A two-helix minibinder against a Lentzea F420-dependent enzyme

The binder covers a surface of the target where a hydrophobic stretch of strand lies beside helices bearing both greasy and charged side chains. The target is a probable F420-dependent enzyme of the PPOX class from Lentzea. All structures and outcomes here are computed, and none comes from an assay.

Target sequence: MRDLIRMTPAEVETFLQGQKTLIVATIGRNGLPHLAPMWFAWVDGELVFCTDRKSQKILNLQRDPRCSVLAEAGETYDQLRGVHMEGVTEFTPDLGRVVDAVVERNFGEVGDDPEAREALRKAMSRRVAVIFRPTKIASWDHRKTMSGVNP

Starting binder, 64 residues: SEINLTPEQQKVVEGAAEDLYQAKMRRAKREAGGDGKAYAEAEKKIKKFVKKMAKVFAEYVAIN

The two are predicted to dock like this:
Amino acid sequence: MRDLIRMTPAEVETFLQGQKTLIVATIGRNGLPHLAPMWFAWVDGELVFCTDRKSQKILNLQRDPRCSVLAEAGETYDQLRGVHMEGVTEFTPDLGRVVDAVVERNFGEVGDDPEAREALRKAMSRRVAVIFRPTKIASWDHRKTMSGVNP
Amino acid sequence: SEINLTPEQQKVVEGAAEDLYQAKMRRAKREAGGDGKAYAEAEKKIKKFVKKMAKVFAEYVAIN
Repeated sequence: MRDLIRMTPAEVETFLQGQKTLIVATIGRNGLPHLAPMWFAWVDGELVFCTDRKSQKILNLQRDPRCSVLAEAGETYDQLRGVHMEGVTEFTPDLGRVVDAVVERNFGEVGDDPEAREALRKAMSRRVAVIFRPTKIASWDHRKTMSGVNP
Repeated sequence: SEINLTPEQQKVVEGAAEDLYQAKMRRAKREAGGDGKAYAEAEKKIKKFVKKMAKVFAEYVAIN
């Protein structure tokens, strides 16, 4: 039923590469979800992000590693597209690789300058790095129904 | 368009910008080899670059 607008795995990857942030949803103490946008990247093929160790999202993930993420785009119905993933998180000690990957993906001018990269890396040393491991993926791209029309 | 940072985030950005400035100036001093004009010209370029990079640092920190 949703097959016509579902993204293939390759299309999901391409879509996410074009997005700078994910909305990250974590489980609050009272069960109410906490949502925040996050810069993200991939390390060894796994989706990663890092953030302040005192942030609400890290406190939530320490208590309950379940996590949902969302990226979406489009301003009109026929352009709406997105990827939603459910999964679990794991903390990783490899903060330096995560910071480097986010910088290279999202902030290329910093990534192209070794001194800027090192300055940012040092500044981020208090952060906690997170691996997100998806267990369920949903996607949609309304442009696919329009792509069958030859202009 | 303007990035709103907490006081803690602002300190992080300022520290990173200062570290970048100092790293660039140490290299510029070595490369100038005592030439005061070359050093002064390098500093002007470095200040512009650091100001640009500080905005990028702020973007990184504001969302993360």

The binder's first helix faces the target's Asp113, Glu115 and Lys122. Its second runs past Val110, Leu120 and Phe107 of the target and ends near the target's Trp39. Substitutions always refer to the binder, and residues numbered above 64 always belong to the target. Each variant is built on and compared with the template, the best design so far.

What do p.Ile3Gly, p.Ala23Val and p.Ile63Ser do together? Computed binding goes down. Position 3 makes no lasting contact, and Val23 meets Glu115 as alanine did. Near the end of the second helix, Ile63 lay against the target's Pro37, Met38 and Trp39. Serine touches and hydrogen-bonds to the tryptophan alone, so lost hydrophobic cover is a plausible cost.

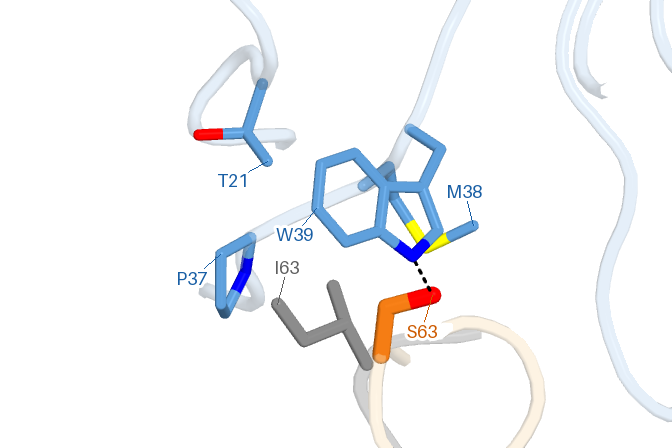
The p.Ile63Ser site with target Pro37, Met38 and Trp39, showing the old side chain in gray, the new in orange and target residues in blue. In every panel, a dashed line is a polar contact in that particular model; the description keeps to bonds found in a majority of the models.

How does the design fare with p.Ala16Lys, p.Tyr60Phe and p.Ile63Phe? The set is strongly disfavored by the calculation. Lys16 reaches Ala123, but Phe60 lacks the tyrosine's contacts with Val102 and Val103 and its backbone hydrogen bond to target Trp39. Phe63 keeps only target Pro37, suggesting that a rigid ring fits this spot poorly.

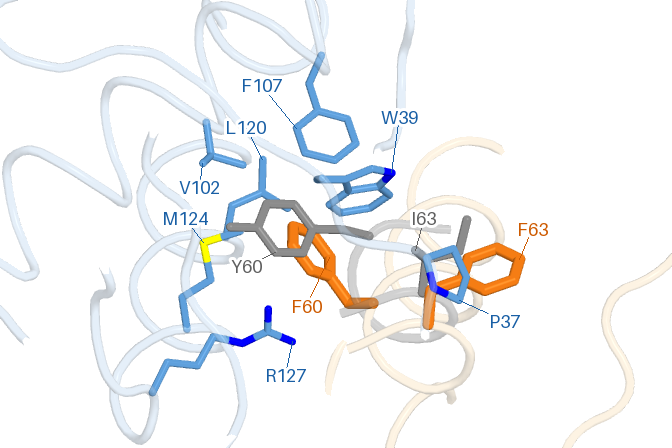
Substitutions p.Tyr60Phe and p.Ile63Phe with target Pro37, Trp39, Val102 and Phe107.

What follows from p.Asp19Glu with p.Lys52Gln? The pair is expected to reduce affinity. Glu19 preserves the salt bridge to Lys122 and adds contact with Ala119. The binder's Gln52 replaces a salt bridge to Glu109 with a hydrogen bond, which may be the weaker link.

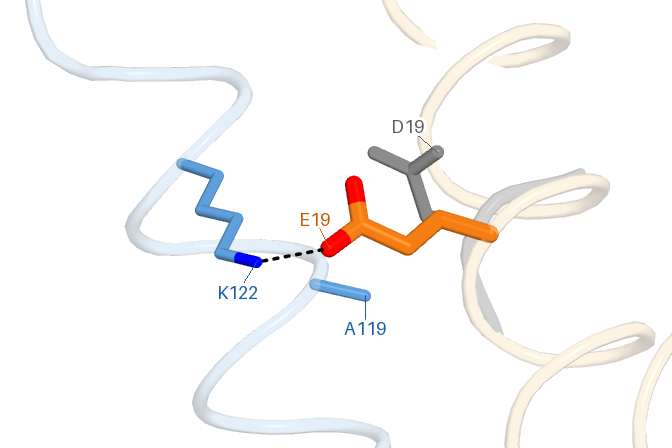
Substitution p.Asp19Glu with target Ala119 and Lys122.

What about p.Glu59Gln, p.Tyr60Met and p.Asn64Lys? Computed binding is about unchanged. Gln59 settles against Phe107, while Lys64 keeps a backbone hydrogen bond to target Thr51 but loses the one to Arg127. Met60 retains most of the tyrosine's neighbors, including Val102, Phe107, Leu120 and Met124, so a flexible hydrophobic chain seems able to substitute for the ring.

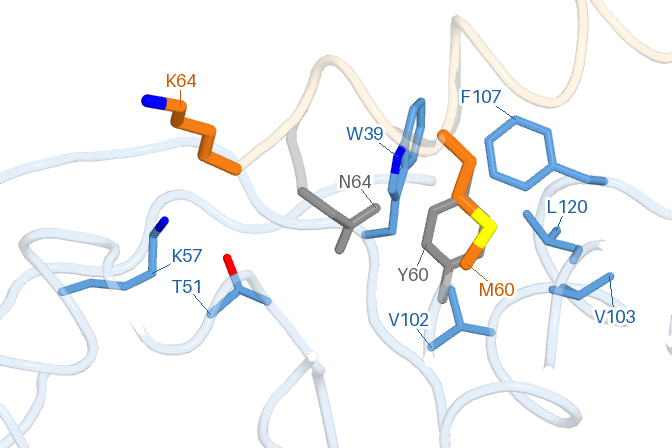
Substitutions p.Tyr60Met and p.Asn64Lys with target Trp39, Thr51, Val102 and Phe107.

Where do p.Asp19Ser, p.Ala23Val and p.Lys52Glu lead? They are expected to hurt binding. Val23 stays against Glu115, but the salt bridges from binder position 19 to Lys122 and from 52 to Glu109 both vanish. Putting an acid near Glu109 may add repulsion to that loss.

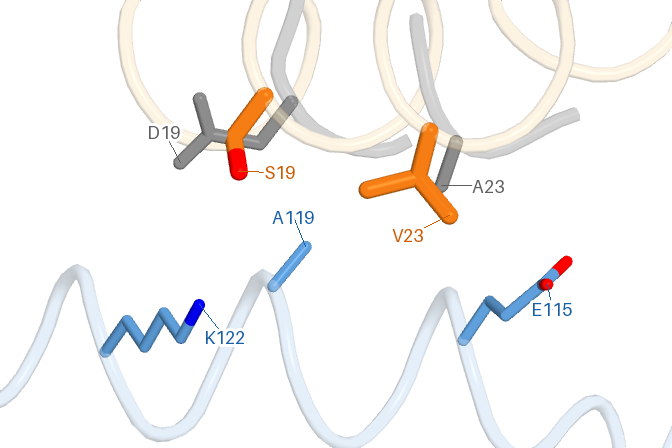
Substitutions p.Ala23Val and p.Asp19Ser with target Glu115, Ala119 and Lys122.

What is the effect of p.Leu20Arg, p.Arg27Tyr and p.Phe57Ile? Computed binding falls sharply, and the binder can no longer be placed reliably. In the template, Leu20 rests on Glu115 and Ala116, Arg27 pairs with Glu115, and Phe57 covers Val110, Ala116 and Leu120. Disturbing both helices at once may be too much, though no new contacts are available to judge by.

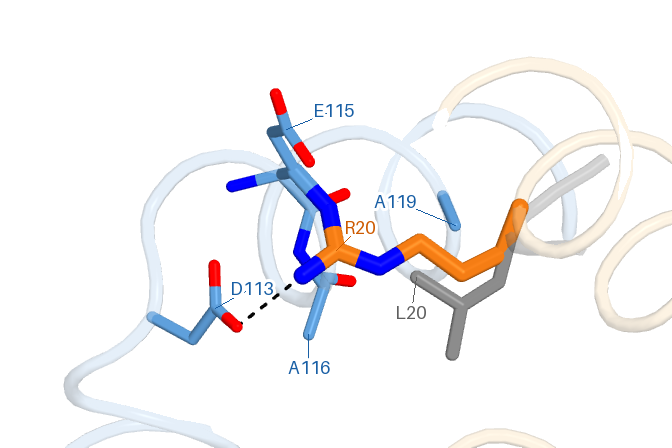
Substitution p.Leu20Arg with target Asp113, Glu115, Ala116 and Ala119.

How do p.Asp19Ala and p.Ala23Leu compare with the template? They are expected to reduce affinity greatly. Ala19 gives up the Lys122 salt bridge and only grazes Ala119, while Leu23 lies against Glu115. The binder's Met53 and Tyr60 also lose contacts. Greasy side chains may suit this charged patch poorly.

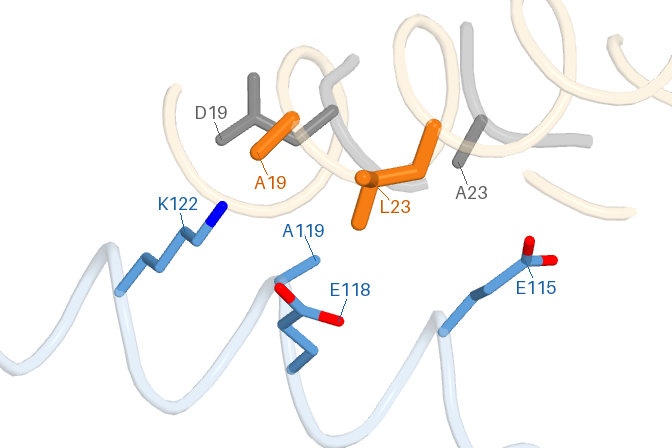
Substitutions p.Ala23Leu and p.Asp19Ala with target Glu115, Glu118 and Lys122.

What happens with p.Ala23Arg and p.Asn64Ala? Computed binding goes up, and this variant becomes the template. Arg23 extends past Glu115 to Glu118, plausibly suiting those acids despite the nearby positive Lys122. The terminal Ala64 loses asparagine's contact with target Trp39 and the backbone hydrogen bonds to target Thr51 and Arg127. The Asp19 salt bridge goes too, so none of these appears indispensable.

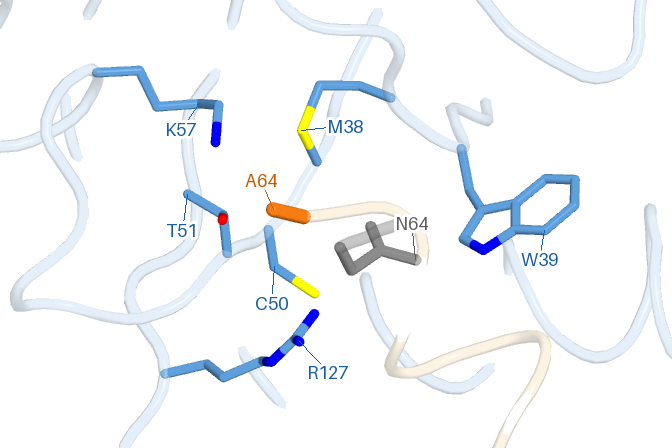
Substitution p.Asn64Ala with target Met38, Trp39, Thr51 and Arg127.

What comes of p.Arg23Gly, p.Arg27His and p.Ile63Lys? The calculation heavily disfavors them. Gly23 loses Glu118 and hardly meets Glu115, and His27 lacks even the arginine's faint contact there. Lys63 keeps target Trp39 but leaves Pro37 and Met38. Glycine may also loosen the helix, and lysine brings charge to a nonpolar patch.

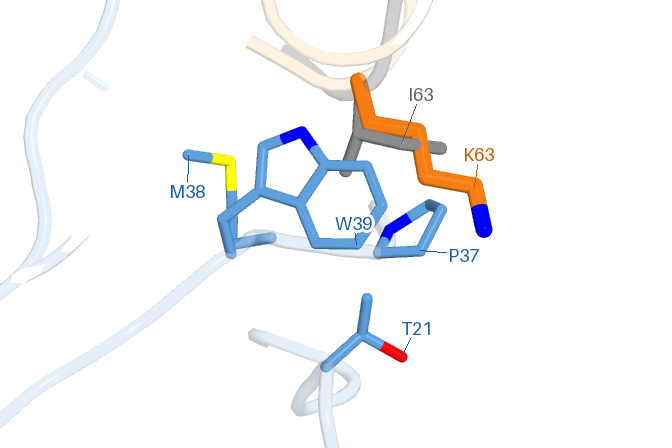
Substitution p.Ile63Lys with target Pro37, Met38 and Trp39.

How does the binder respond to p.Arg23Lys, p.Met53Phe and p.Ile63Leu? They are expected to enhance affinity, and all three enter the template. Lys23 forms a salt bridge with Glu118, where arginine only lay alongside it. In the second helix, Phe53 keeps Val110 and Ala116 and trades Glu109 for Leu120, a more uniformly hydrophobic setting. Leu63 holds target Pro37 and Trp39. The new bridge and the ring are both plausible contributors, but neither is tested alone.

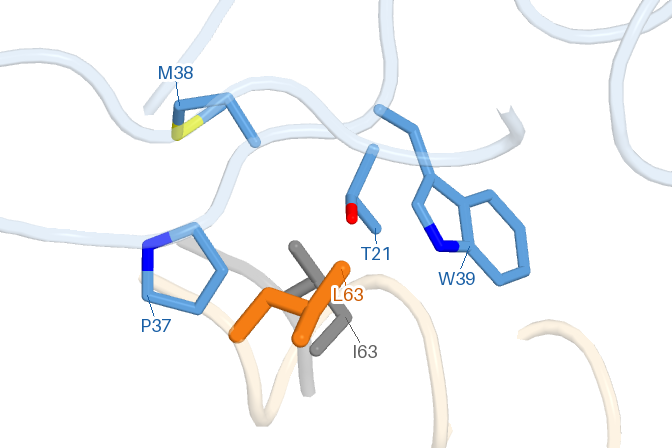
Substitution p.Ile63Leu with target Pro37, Met38 and Trp39.

What do p.Lys24Glu, p.Phe49Gln and p.Tyr60Val bring? Computed binding drops steeply, with no trustworthy model of the complex. The template's Lys24 pairs with Asp113 and Glu115, which would probably repel glutamate. Phe49 covers Val110, Asp113 and Ala116. Tyr60 sits among target Trp39, Val102, Phe107 and Met124, hydrogen-bonding to Arg127 and the target's Cys50 backbone, a reach that valine presumably lacks.

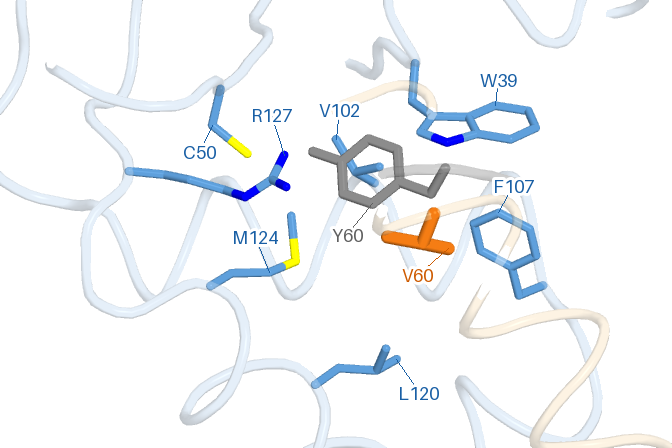
Substitution p.Tyr60Val with target Trp39, Cys50, Phe107 and Arg127.

What results from p.Leu20Met with p.Phe57Leu? The pair is expected to hurt binding badly. Met20 keeps Glu115 and Ala116. The binder's Phe57 spans Phe107, Leu120, Ala123 and Met124 in the template, whereas leucine reaches only Leu120. The contacts therefore point to an underfilled hydrophobic surface as the likelier cause.

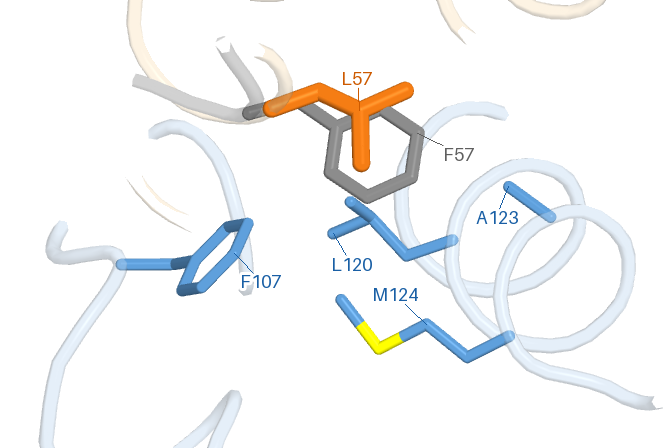
Substitution p.Phe57Leu with target Phe107, Leu120, Ala123 and Met124.

How do p.Lys24Arg and p.Arg27Lys fare? Computed binding holds about level, and the template stands. Arg24 reproduces the salt bridges to Asp113 and Glu115, while Lys27 loses its link to Glu115. Either base seems to serve at 24, and the bridge from 27 looks dispensable.

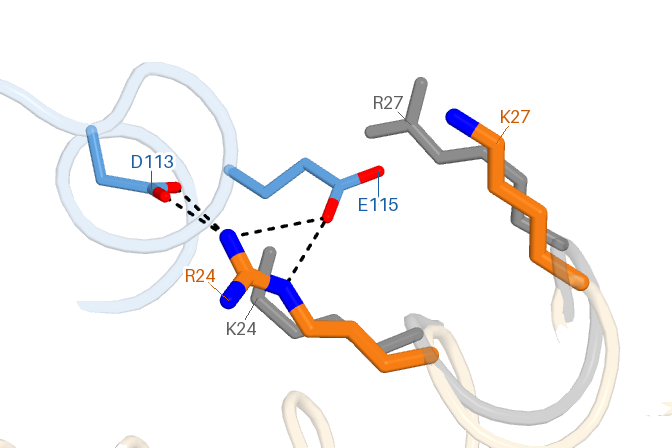
Substitutions p.Lys24Arg and p.Arg27Lys with target Asp113 and Glu115.

What about p.Val12Ala, p.Val56His and p.Leu63His? Computed binding goes far down. Ala12 loses a faint touch on Ala123. His56 keeps Phe107 but exchanges target Trp39 for Val110, and His63 retains only target Pro37. Both histidines thus leave the tryptophan, which may explain the decline.

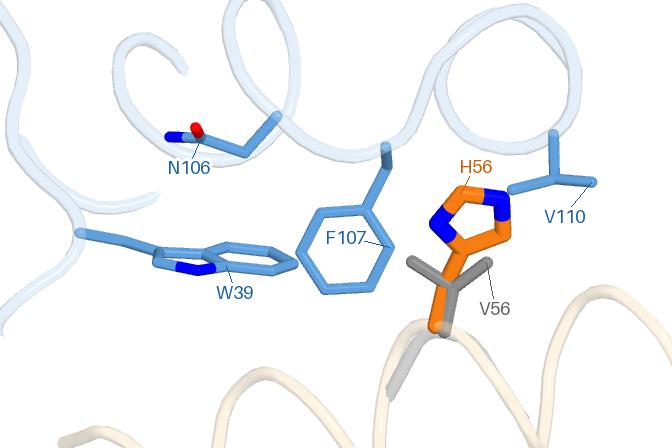
Substitution p.Val56His with target Trp39, Phe107 and Val110.

Where do p.Ala42Ser, p.Val56Gln and p.Ala64Asn leave the design? The calculation has no clear preference. Position 42 stays off the interface, and Gln56 shifts from target Trp39 to Val110, as histidine did. Asn64 regains contact with that tryptophan and backbone hydrogen bonds to target Thr51 and Arg127. These changes may offset each other, or may each matter little.

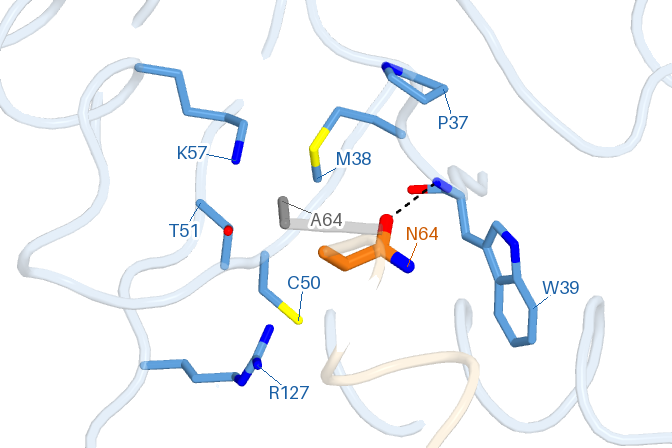
Substitution p.Ala64Asn with target Met38, Trp39, Thr51 and Arg127.

What is the outcome of p.Lys24Arg with p.Tyr60Glu? Predicted affinity stays about the same. Arg24 again pairs with both acids. Glu60 loses Val102, Met124 and the hydrogen bond to target Cys50, but keeps target Trp39 and Phe107 and forms a salt bridge with Arg127. That charge pair may repay the lost packing.

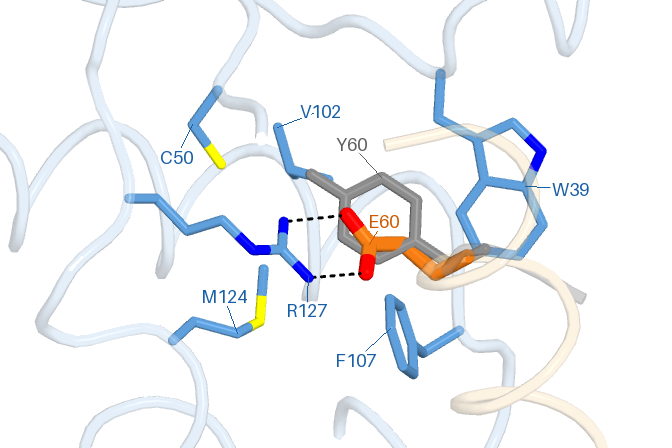
Substitution p.Tyr60Glu with target Trp39, Phe107 and Arg127.

What follows from p.Ala16Val, p.Leu20Gln and p.Phe57Met? They are expected to reduce affinity substantially. Val16 makes no stable contact. Gln20 keeps leucine's neighbors and adds a hydrogen bond to the Glu115 backbone. The binder's Met57 holds Leu120 and Ala123 but loses Phe107 and Met124, again suggesting that the ring is hard to replace.

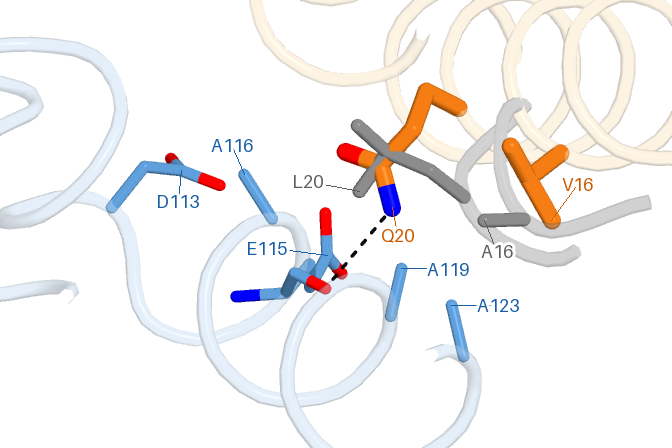
Substitutions p.Leu20Gln and p.Ala16Val with target Glu115, Ala116 and Ala123.

What do p.Arg27Lys and p.Val61Gln do? Computed binding barely moves. Lys27 gives up the Glu115 salt bridge, while Gln61 hydrogen-bonds to Arg127, which valine only brushed. Asp19 also recovers its bridge to Lys122. Such polar links at the rim probably gain little over contact with water.

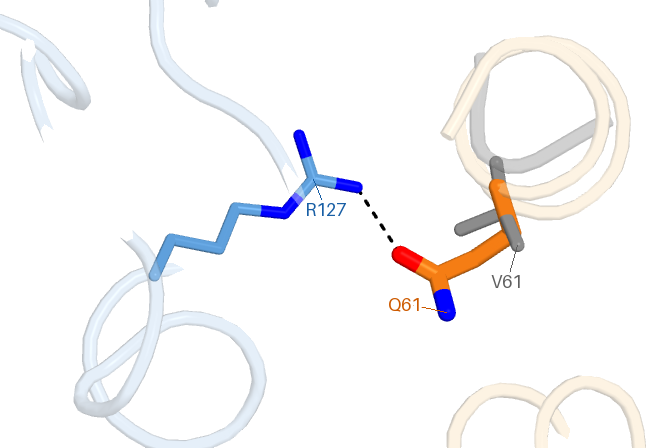
Substitution p.Val61Gln with target Arg127.

How does the design respond to p.Leu20Gln, p.Lys23Arg and p.Ala64Ile? The combination is strongly disfavored by the calculation. Gln20 still lies on Glu115 and Ala116, Arg23 loses the Glu118 salt bridge, and Ile64 merely skims target Thr51 and its neighbors. The contacts do not fully explain so large a fall, though partly burying a polar amide at 20 could contribute.

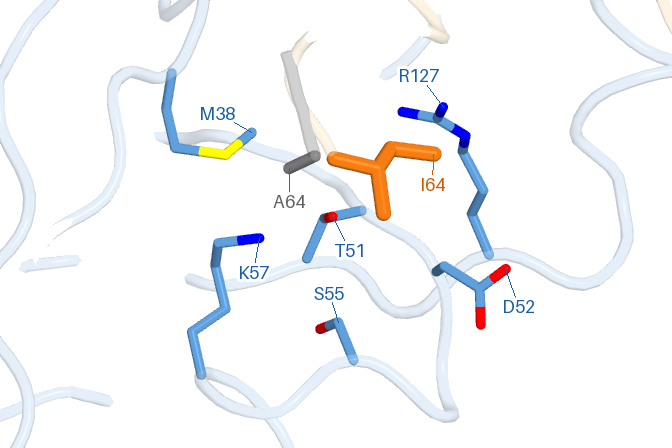
Substitution p.Ala64Ile with target Thr51, Asp52, Lys57 and Arg127.

The best design overall carries p.Ala23Lys, p.Met53Phe, p.Ile63Leu and p.Asn64Ala relative to the start. Its computed binding is far better than the starting binder's, and its interface is predicted with confidence.

Final binder: SEINLTPEQQKVVEGAAEDLYQKKMRRAKREAGGDGKAYAEAEKKIKKFVKKFAKVFAEYVALA

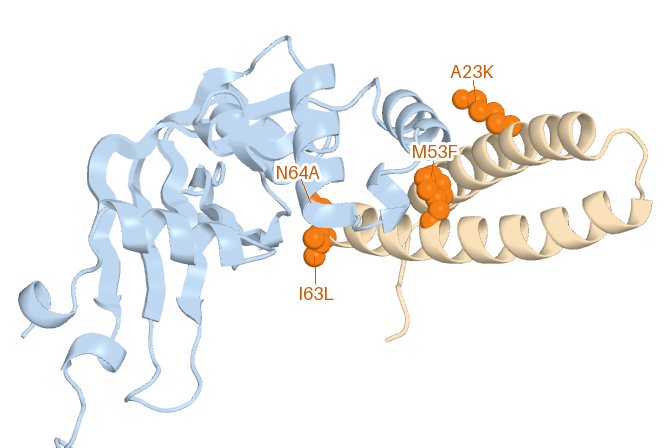
The whole final complex, with the target in pale blue, the binder in pale orange and side chains that differ from the start as orange spheres.

The predictions favor a hydrophobic second helix, with phenylalanines at binder positions 49, 53 and 57 covering the target from Phe107 and Val110 to Leu120 and Met124. Position 63 prefers leucine or isoleucine against target Pro37 and Trp39. Position 60 seems to need reach and a suitable partner: tyrosine serves, and methionine or glutamate is tolerated in the combinations tried. On the first helix, the predictions favor Leu20 against Glu115 and Ala116, lysine at 23 for Glu118, and either lysine or arginine at 24 for Asp113 and Glu115. Binder positions 27, 61 and 64 appear more forgiving.

The calculation disfavors variants that replace Leu20 or Phe57, put a polar, charged or aromatic residue at 63, use valine or phenylalanine at 60, or set an acid opposite the target's acids. Because every substitution is tested alongside others, these preferences are inferences from patterns across variants.